Designing an antibody against a Monoglobus protein

An arginine projects from a helix of the target, and the starting antibody surrounds it with aromatic, acidic and hydroxyl side chains. The target is a putative nucleic-acid-binding protein from Monoglobus, implicated in transcription termination. All structures and binding effects described here are computed rather than measured.

Target sequence: MPTRMCAVCRKRFEKSELNRVVMSESGEIFYDRTGKAQARGLYICRECVREAEKKRVFEREYKRRVEPSVYERFVSEVESG

Starting antibody Fv: VH: QVQLVQSGAEVKKPGSSVKVSCKASGGTSSDFFVHWVRQAPGQGLEWMGEILPPYDSADYNQRFKGRVTITADESTSTAYMELSSLRSEDTAVYYCARSDLDQGSGAFDIWGQGTLVTVSS VL: DIVMTQTPLSLSVTPGQPASISCRSSQSLDDEYGDGDLHWYLQKPGQSPQLLIYEVSKRASGVPDRFSGSGSGTDFTLKISRVEAEDVGVYYCMQNLGNPPTFGQGTKLEIK

The predicted pose of the binder on its target:
């Protein structure tokens, strides 16, 4: 039963309950809806989707500057289902 | 060039707390993480946590969570690390270091001079 | 935590001779398409650590080209082609792929 830690709240969840974010080889950061992207990923639970930007979890995970639009797109994509 | 200047050495009793400062000077055009790393006498390096000061966003090594608080004051370009409930095994040199978001590597490219904290009865 | 293991823990080198330091991680530091988040630091006697090599093989500013880094996956190497007296100190590898970042236990380099 695979579990992962939410990057925001640091609680563990079953992987299926988490929203996966990946960074491509070119440095693009995006929501991996299918969970199948072959890239470095982090996980955010449903309750923490809107808290991710406040905590700057993408910058922390990927070690680089992240534009606000990246977070906005992530939130929009997760919330629109 | 950015420089990190830390507060001076401290001698503390077990059970007390210490707060070490790390002032960034020399100007910078980018945001950066400030990391805290300690080194016990004759030992290796141990990461304690980090803060991204413009956003007041801190994260911690789980082994120190509950005893370490990392904060920052943007108006003085200073980060702080406070370690509570001190024990003799907390005797170490405490370093601050930066990782630059514009470089994108996560390497600690600038280090403070270190602050010796001695915990003894 | 990702455990970083350095070998040797100490070495004594005649000036002008090469040196090689190994760093092994308990899990791969690569992603499928990227470089490892593996960095090397030198701590000279009485000094703070200083960045030597970042992202496996990139030399930090001001670092002489006699220092080189290589490796992938779980195995990484720092090489010094010709050791000089100023190279004495303790060398640490560090991974920053996950939380927490972790260091190897260090390799002390001395001049013989």
């Amino acid at each position: 039963m695979p579990t992962r830690m939410c990057a925001v709240c640091r609680k563990r969840f079953e992987k299926s309950e988490l929203n996966r974010v990946v960074m491509s080889e070119s440095g693009e950061i995006f929501y991996d809806r299918t969970g199948k992207a072959q890239a470095r990923g982090l996980y955010i639970c449903r309750e923490c989707v809107r808290e991710a930007e406040k905590k700057r979890v993408f910058e922390r995970e990927y070690k680089r500057r992240v534009e606000p639009s990246v977070y906005e797109r992530f939130v929009s994509e997760v919330e629109s289902g | 060039q950015v420089q990190l200047v830390q507060s001076g050495a401290e001698v503390k009793k077990p059970g007390s707390s210490v707060k070490v400062s790390c002032k960034a000077s020399g100007g910078t055009s980018s945001d950066f993480f400030v990391h805290w790393v300690r080194q016990a006498p004759g030992q290796g390096l141990e990461w304690m946590g980090e803060i991204l000061p413009p956003y007041d966003s801190a994260d911690y090594n789980q082994r120190f969570k509950g005893r370490v608080t990392i904060t920052a004051d943007e108006s003085t370009s200073t980060a702080y690390m406070e370690l509570s409930s001190l024990r003799s095994e907390d005797t170490a040199v405490y370093y601050c270091a930066r990782s630059d978001l514009d470089q994108g590597s996560g390497a600690f490219d600038i280090w403070g001079q270190g602050t010796l904290v001695t915990v003894s009865s | 935590d990702i455990v970083m293991t350095q070998t040797p823990l100490s070495l004594s080198v005649t000036p002008g001779q090469p040196a090689s330091i190994s760093c092994r991680s308990s899990q791969s530091l690569d992603d499928e398409y990227g470089d490892g988040d593996l960095h090397w630091y030198l701590q000279k006697p009485g000094q703070s650590p200083q960045l030597l090599i970042y992202e496996v093989s990139k030399r930090a500013s001001g670092v002489p080209d006699r220092f080189s880094g290589s490796g992938s996956g779980t195995d990484f190497t720092l090489k010094i082609s010709r050791v000089e007296a100023e190279d004495v100190g303790v060398y640490y590898c560090m991974q920053n792929l996950g939380n927490p970042p972790t260091f190897g236990q260090g390799t002390k380099l001395e001049i013989k």

HC and LC mark residues of the antibody's heavy and light chains, numbered sequentially along each, and numbered residues without a chain label belong to the target. The arginine is Arg60, and it sits among many other basic residues. Each variant is made from, and compared with, the best design so far, called the parent sequence.

According to the prediction, changing HC alanine 58 to proline and LC glutamate 32 to glycine makes the binder about as good at holding the target as before. Both positions lie at the fringe, the first grazing Arg60 and the second Gln38, with the glycine also brushing Ala39. The parent sequence stays.

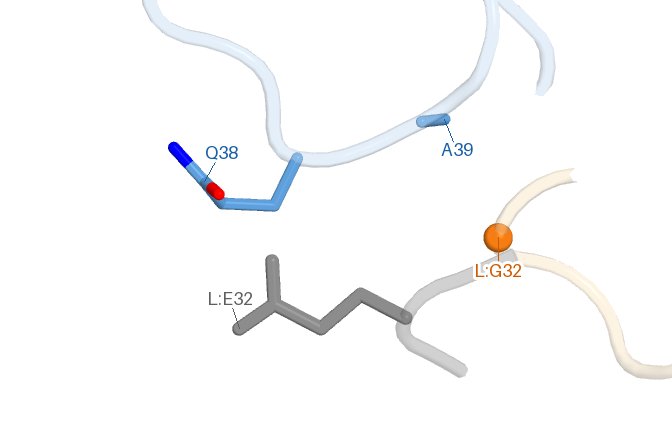
LC glutamate 32 to glycine near Gln38 and Ala39, with the old side chain gray, the new one orange and target residues blue. Each close-up shows one of several predicted models, with close polar atoms joined by dashes; some don't hold up in repeat predictions, and the text doesn't count them.

What changing HC glycine 106 to glutamate and LC aspartate 37 to histidine does, basically, is sharply reduce predicted binding. The glycine only skims Lys63, while the aspartate forms a salt bridge with Arg40. The variant cannot be placed reliably, so a lost charge pair or a crowded loop is only a possible cause.

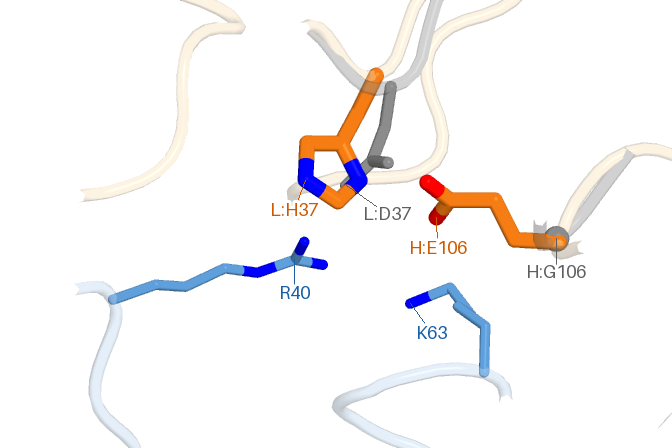
HC glycine 106 to glutamate and LC aspartate 37 to histidine, overlaid on the parent pose near Arg40 and Lys63.

With HC phenylalanine 33 to methionine and LC leucine 97 to isoleucine, predicted affinity decreases. The ring in CDR-H1 rests against Glu59 and Arg60, whereas methionine keeps only Arg60. The isoleucine's backbone gains a hydrogen bond to Arg40, which apparently does not offset thinner packing along the helix.

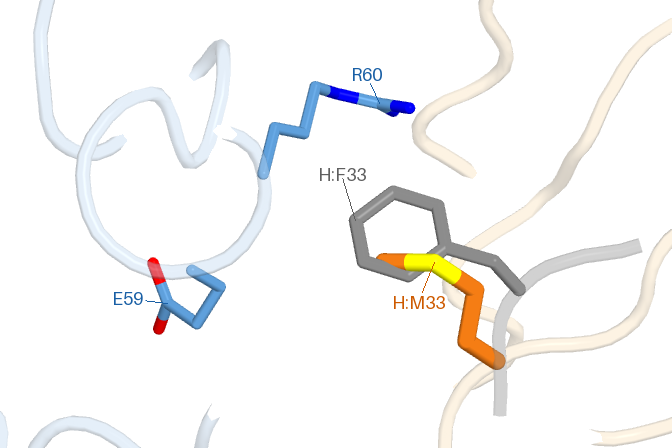
HC phenylalanine 33 to methionine beside Glu59 and Arg60.

Changing HC tyrosine 55 to isoleucine and HC leucine 101 to phenylalanine is predicted to make the binder far worse at holding the target. The tyrosine lies against Arg56. The leucine, in CDR-H3, nestles among Glu59, Arg64 and Arg65, bonding backbone to backbone with the last. No dependable structure shows what the replacements do.

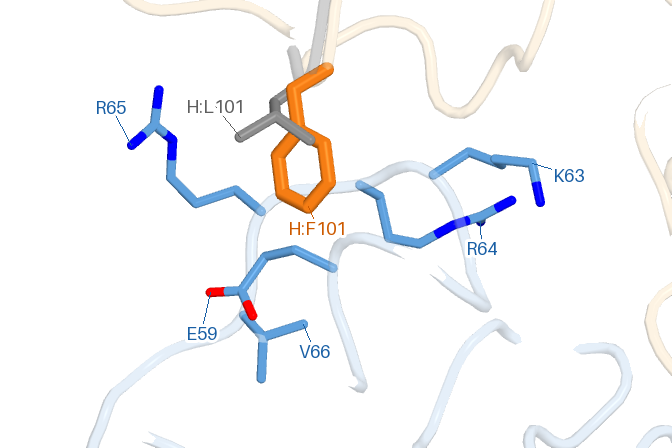
HC leucine 101 to phenylalanine, overlaid on the parent pose near Glu59, Arg64 and Arg65.

The computed effect of LC asparagine 96 to aspartate with LC leucine 97 to phenylalanine is to reduce binding. Aspartate keeps the asparagine's contacts with Lys63 and adds a salt bridge, and phenylalanine settles against Arg40. HC Leu101 loses its backbone bond to Arg65, but the first variant loses it too at no evident cost, so the contacts do not explain this result.

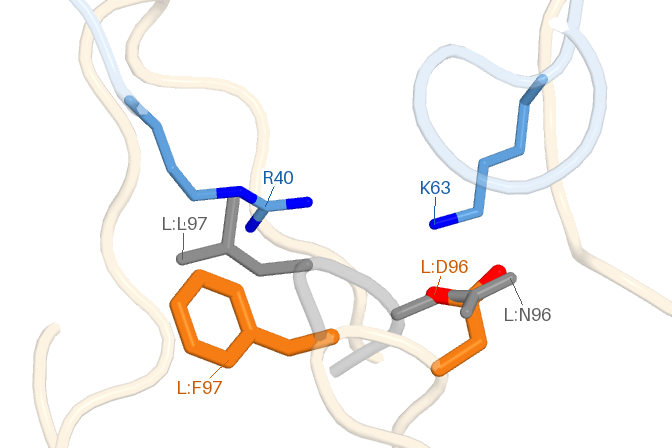
LC asparagine 96 to aspartate and LC leucine 97 to phenylalanine beside Arg40 and Lys63.

For HC leucine 101 to tyrosine with HC glycine 104 to tryptophan, modelled affinity falls steeply. In the parent sequence, the leucine's side chain and the glycine's backbone both meet Arg64. Large rings may not fit where the loop runs so close, though there is no trustworthy pose to confirm it.

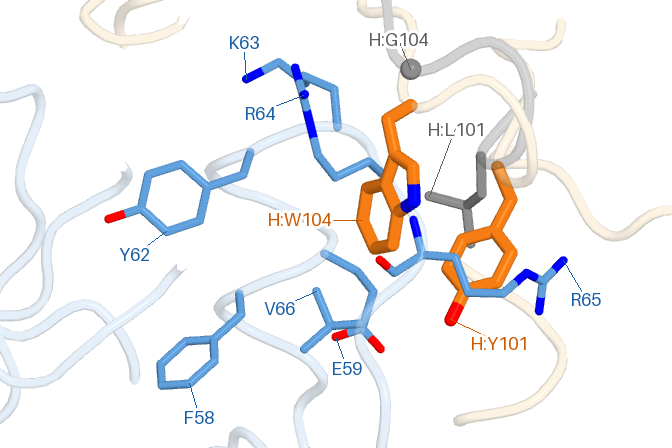
HC leucine 101 to tyrosine and HC glycine 104 to tryptophan, overlaid on the parent pose near Glu59, Lys63, Arg64 and Arg65.

According to the prediction, HC tyrosine 55 to aspartate with HC leucine 101 to glutamate makes the binder much worse at holding the target. Acids might seem suited to Arg56, Arg64 and Arg65, yet no convincing complex emerges. Arginine also offers a hydrocarbon stem and a flat face, which the original residues probably cover better.

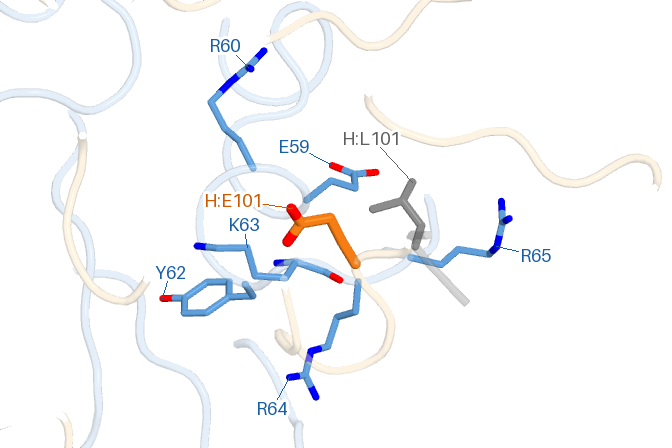
HC leucine 101 to glutamate, overlaid on the parent pose near Glu59, Arg64 and Arg65.

What HC phenylalanine 33 to lysine and LC asparagine 96 to tyrosine do together is greatly reduce expected binding. The first puts a positive charge where a ring meets Arg60, and the second adds bulk at Lys63. Repulsion and crowding are both plausible, but the variant's placement is uncertain.

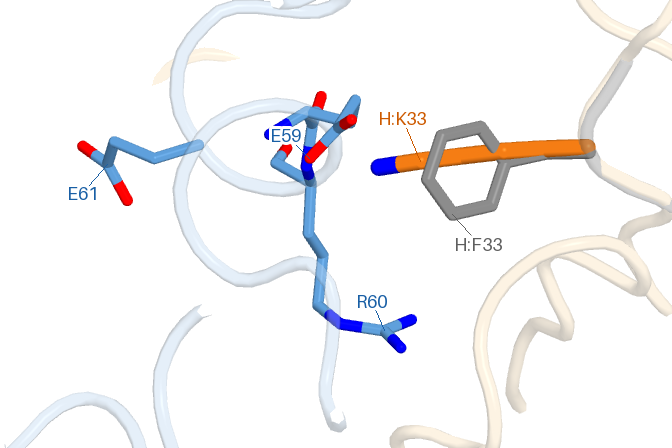
HC phenylalanine 33 to lysine, overlaid on the parent pose near Glu59, Arg60 and Glu61.

With LC glycine 34 to arginine and LC asparagine 99 to phenylalanine, predicted affinity increases. The glycine has no lasting contact, but arginine reaches from CDR-L1 to lie against Met23 and Tyr62, and it engages Glu61 through a salt bridge and a hydrogen bond to its backbone. Phenylalanine turns a glancing contact with Arg10 into packing. These gains seem to outweigh the new arginine's closeness to positive Arg40 and Lys63. This variant becomes the parent sequence.

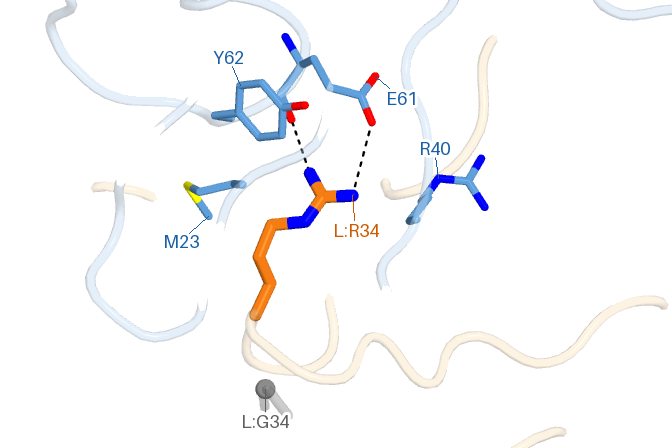
LC glycine 34 to arginine among Met23, Arg40, Glu61 and Tyr62.

Changing HC alanine 58 to aspartate and HC aspartate 59 to tyrosine is predicted to weaken the hold on the target. The new aspartate pairs with Lys55, and tyrosine touches Arg10, Lys55 and Arg60 while hydrogen bonding to Arg60 and the Ala7 backbone. However, the salt bridges from HC Asp59 to Arg10 and Arg60 disappear, and they may be worth more.

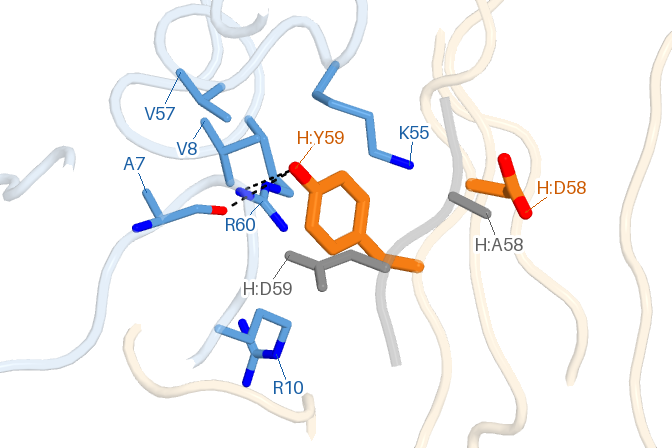
HC aspartate 59 to tyrosine and HC alanine 58 to aspartate near Ala7, Arg10, Lys55 and Arg60.

What HC glycine 104 to leucine and LC arginine 34 to isoleucine do, basically, is cut computed binding severely. Isoleucine cannot reproduce the arginine's polar bonds to Glu61, and leucine adds bulk near Lys63. Either could be responsible, and the complex is too uncertain to inspect.

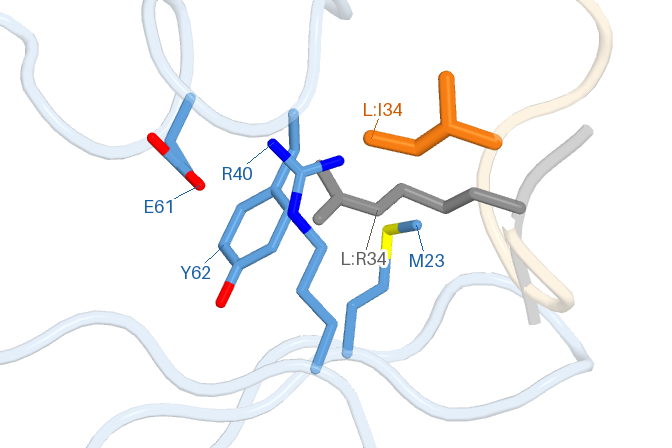
LC arginine 34 to isoleucine near Met23, Arg40, Glu61 and Tyr62.

For HC leucine 101 to proline with HC aspartate 102 to phenylalanine, expected affinity drops greatly. Proline shortens a well-packed side chain and constrains the loop, while phenylalanine cannot keep the aspartate's salt bridge to Arg65. No reliable pose results, perhaps because CDR-H3 loses its grip on this stretch.

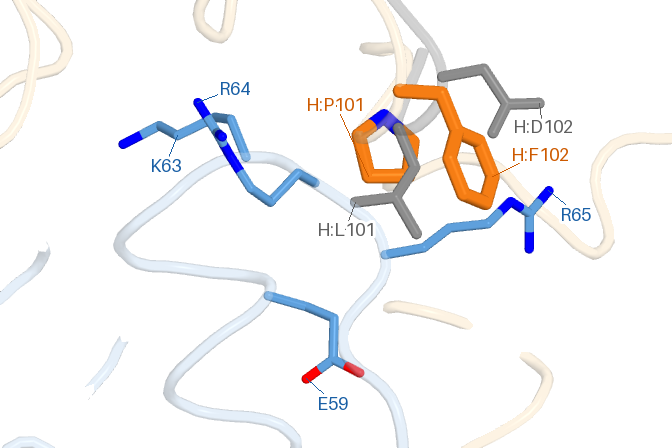
HC leucine 101 to proline and HC aspartate 102 to phenylalanine, overlaid on the parent pose near Glu59, Lys63, Arg64 and Arg65.

According to the prediction, HC aspartate 59 to tyrosine with LC leucine 97 to methionine makes the binder worse at holding the target. Methionine meets Arg40 as leucine does. Tyrosine again trades salt bridges for packing and hydrogen bonds, here to the backbones of Ala7 and Val8. The repeated decline suggests that the negative charge matters.

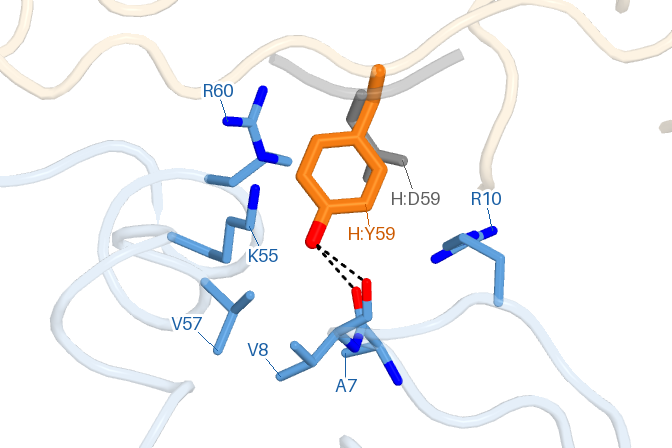
HC aspartate 59 to tyrosine near Ala7, Val8, Arg10 and Arg60.

The modelled effect of HC tyrosine 55 to tryptophan with HC aspartate 59 to glutamine is to reduce binding sharply. Tryptophan fails to keep the contact with Arg56, so being aromatic seems insufficient. Neutral glutamine still touches Arg60 but forms no salt bridges, and HC Ser57 loses its bond to the Lys55 backbone.

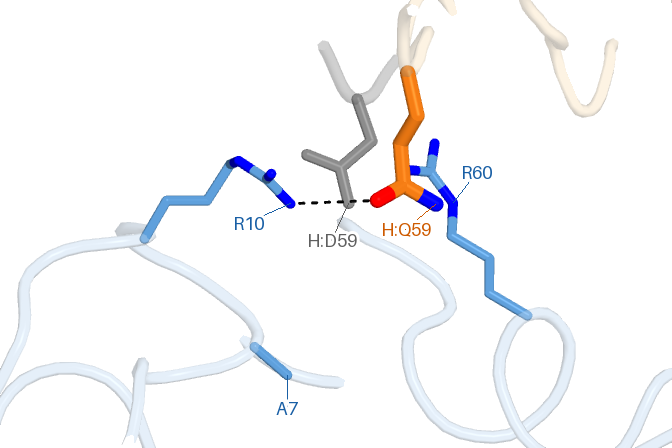
HC aspartate 59 to glutamine near Ala7, Arg10 and Arg60.

With HC aspartate 31 to tyrosine and HC alanine 58 to threonine, computed affinity increases. Tyrosine gives up a salt bridge to Arg65 but still lies against it, and adds packing and a hydrogen bond with Glu59. Backbone bonds also form from HC Leu101 to Arg65 and from HC Ser105 to Lys63. Threonine, like alanine, hardly reaches Arg60, so tyrosine is the likelier contributor, though it is not tested alone. Both substitutions enter the parent sequence.

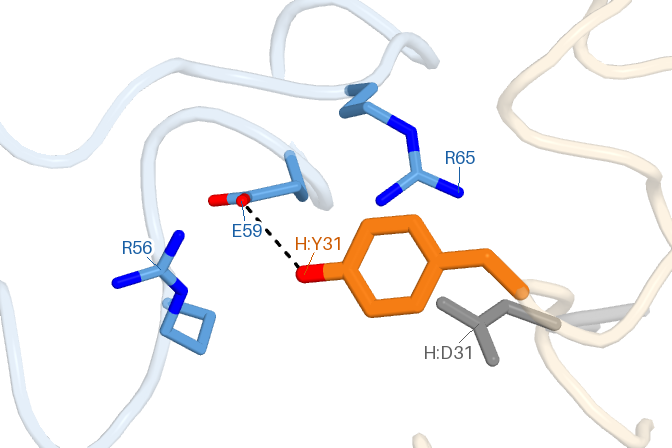
HC aspartate 31 to tyrosine near Arg56, Glu59 and Arg65.

Changing LC tyrosine 33 to alanine and LC phenylalanine 99 to histidine is predicted to make the binder better at holding the target. Alanine loses Ala39 but still meets Met23 and Ser24, suggesting that a large ring is unnecessary there. Histidine preserves the packing against Arg10, and its polar ring allows a new hydrogen bond to it. Both are carried forward.

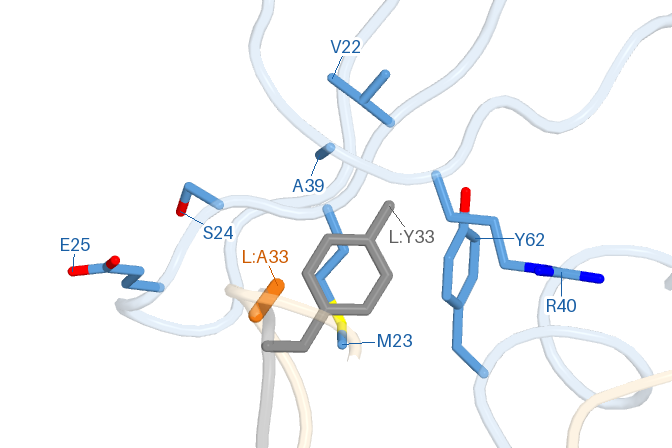
LC tyrosine 33 to alanine near Met23, Ser24 and Ala39.

What HC tyrosine 55 to lysine and LC aspartate 31 to asparagine do is reduce predicted binding. Lysine still lies along Arg56 but brings like charges together, a probable penalty. Asparagine loses the aspartate's faint contact with Arg40, and HC Tyr31 lets go of Glu59. The parent sequence is kept.

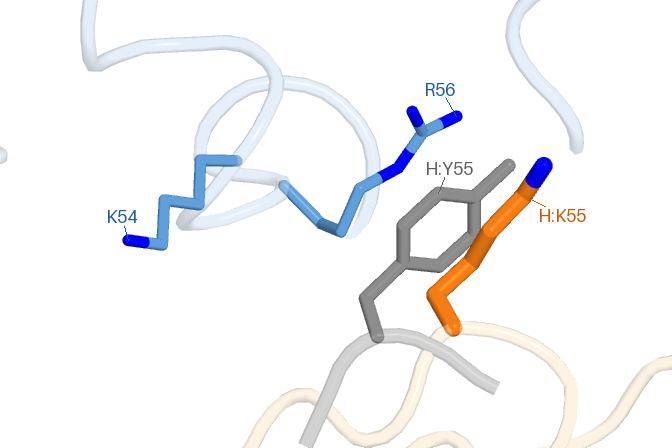
HC tyrosine 55 to lysine near Lys54 and Arg56.

The best design carries HC Tyr31, HC Thr58, LC Ala33, LC Arg34 and LC His99, and it is predicted to bind far better than the start.

Final sequence: VH: QVQLVQSGAEVKKPGSSVKVSCKASGGTSSYFFVHWVRQAPGQGLEWMGEILPPYDSTDYNQRFKGRVTITADESTSTAYMELSSLRSEDTAVYYCARSDLDQGSGAFDIWGQGTLVTVSS VL: DIVMTQTPLSLSVTPGQPASISCRSSQSLDDEARDGDLHWYLQKPGQSPQLLIYEVSKRASGVPDRFSGSGSGTDFTLKISRVEAEDVGVYYCMQNLGHPPTFGQGTKLEIK

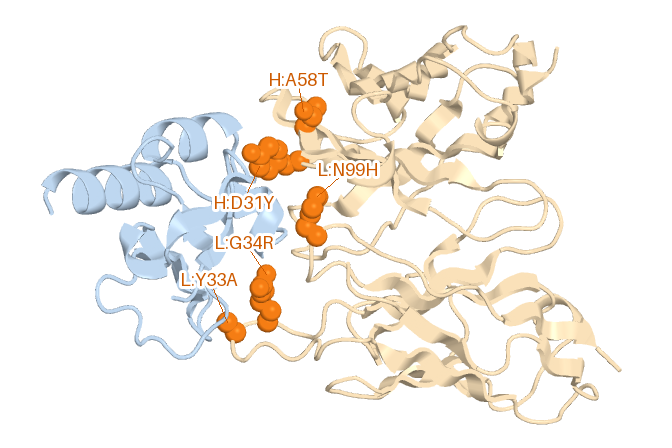
The final complex, with the target pale blue, the binder pale orange and side chains that differ from the start as orange spheres.

Against this basic surface, the predictions favor a mix of well-placed acids and close packing, although paired substitutions leave each residue's share uncertain. Arg60 and Arg10 are best served by the acids HC Glu50 and HC Asp59, the ring of HC Phe33, the hydroxyl of HC Ser57 and a polar ring at LC 99. Tyrosine suits HC 55 against Arg56, and HC 31 against Glu59 and Arg65. CDR-H3 does best with leucine at HC 101 and an acid at HC 102. In CDR-L1, a small residue suffices at LC 33, next to an arginine at LC 34 that reaches Glu61.

The predictions disfavor neutralizing HC Asp59 or LC Asp37, putting lysine beside Arg56 or Arg60, replacing HC Leu101 and enlarging the CDR-H3 glycines. Nor do they reward simply adding acid: a new salt bridge is no guarantee of improvement, and the target's arginines appear to need nonpolar cover as well as charge partners.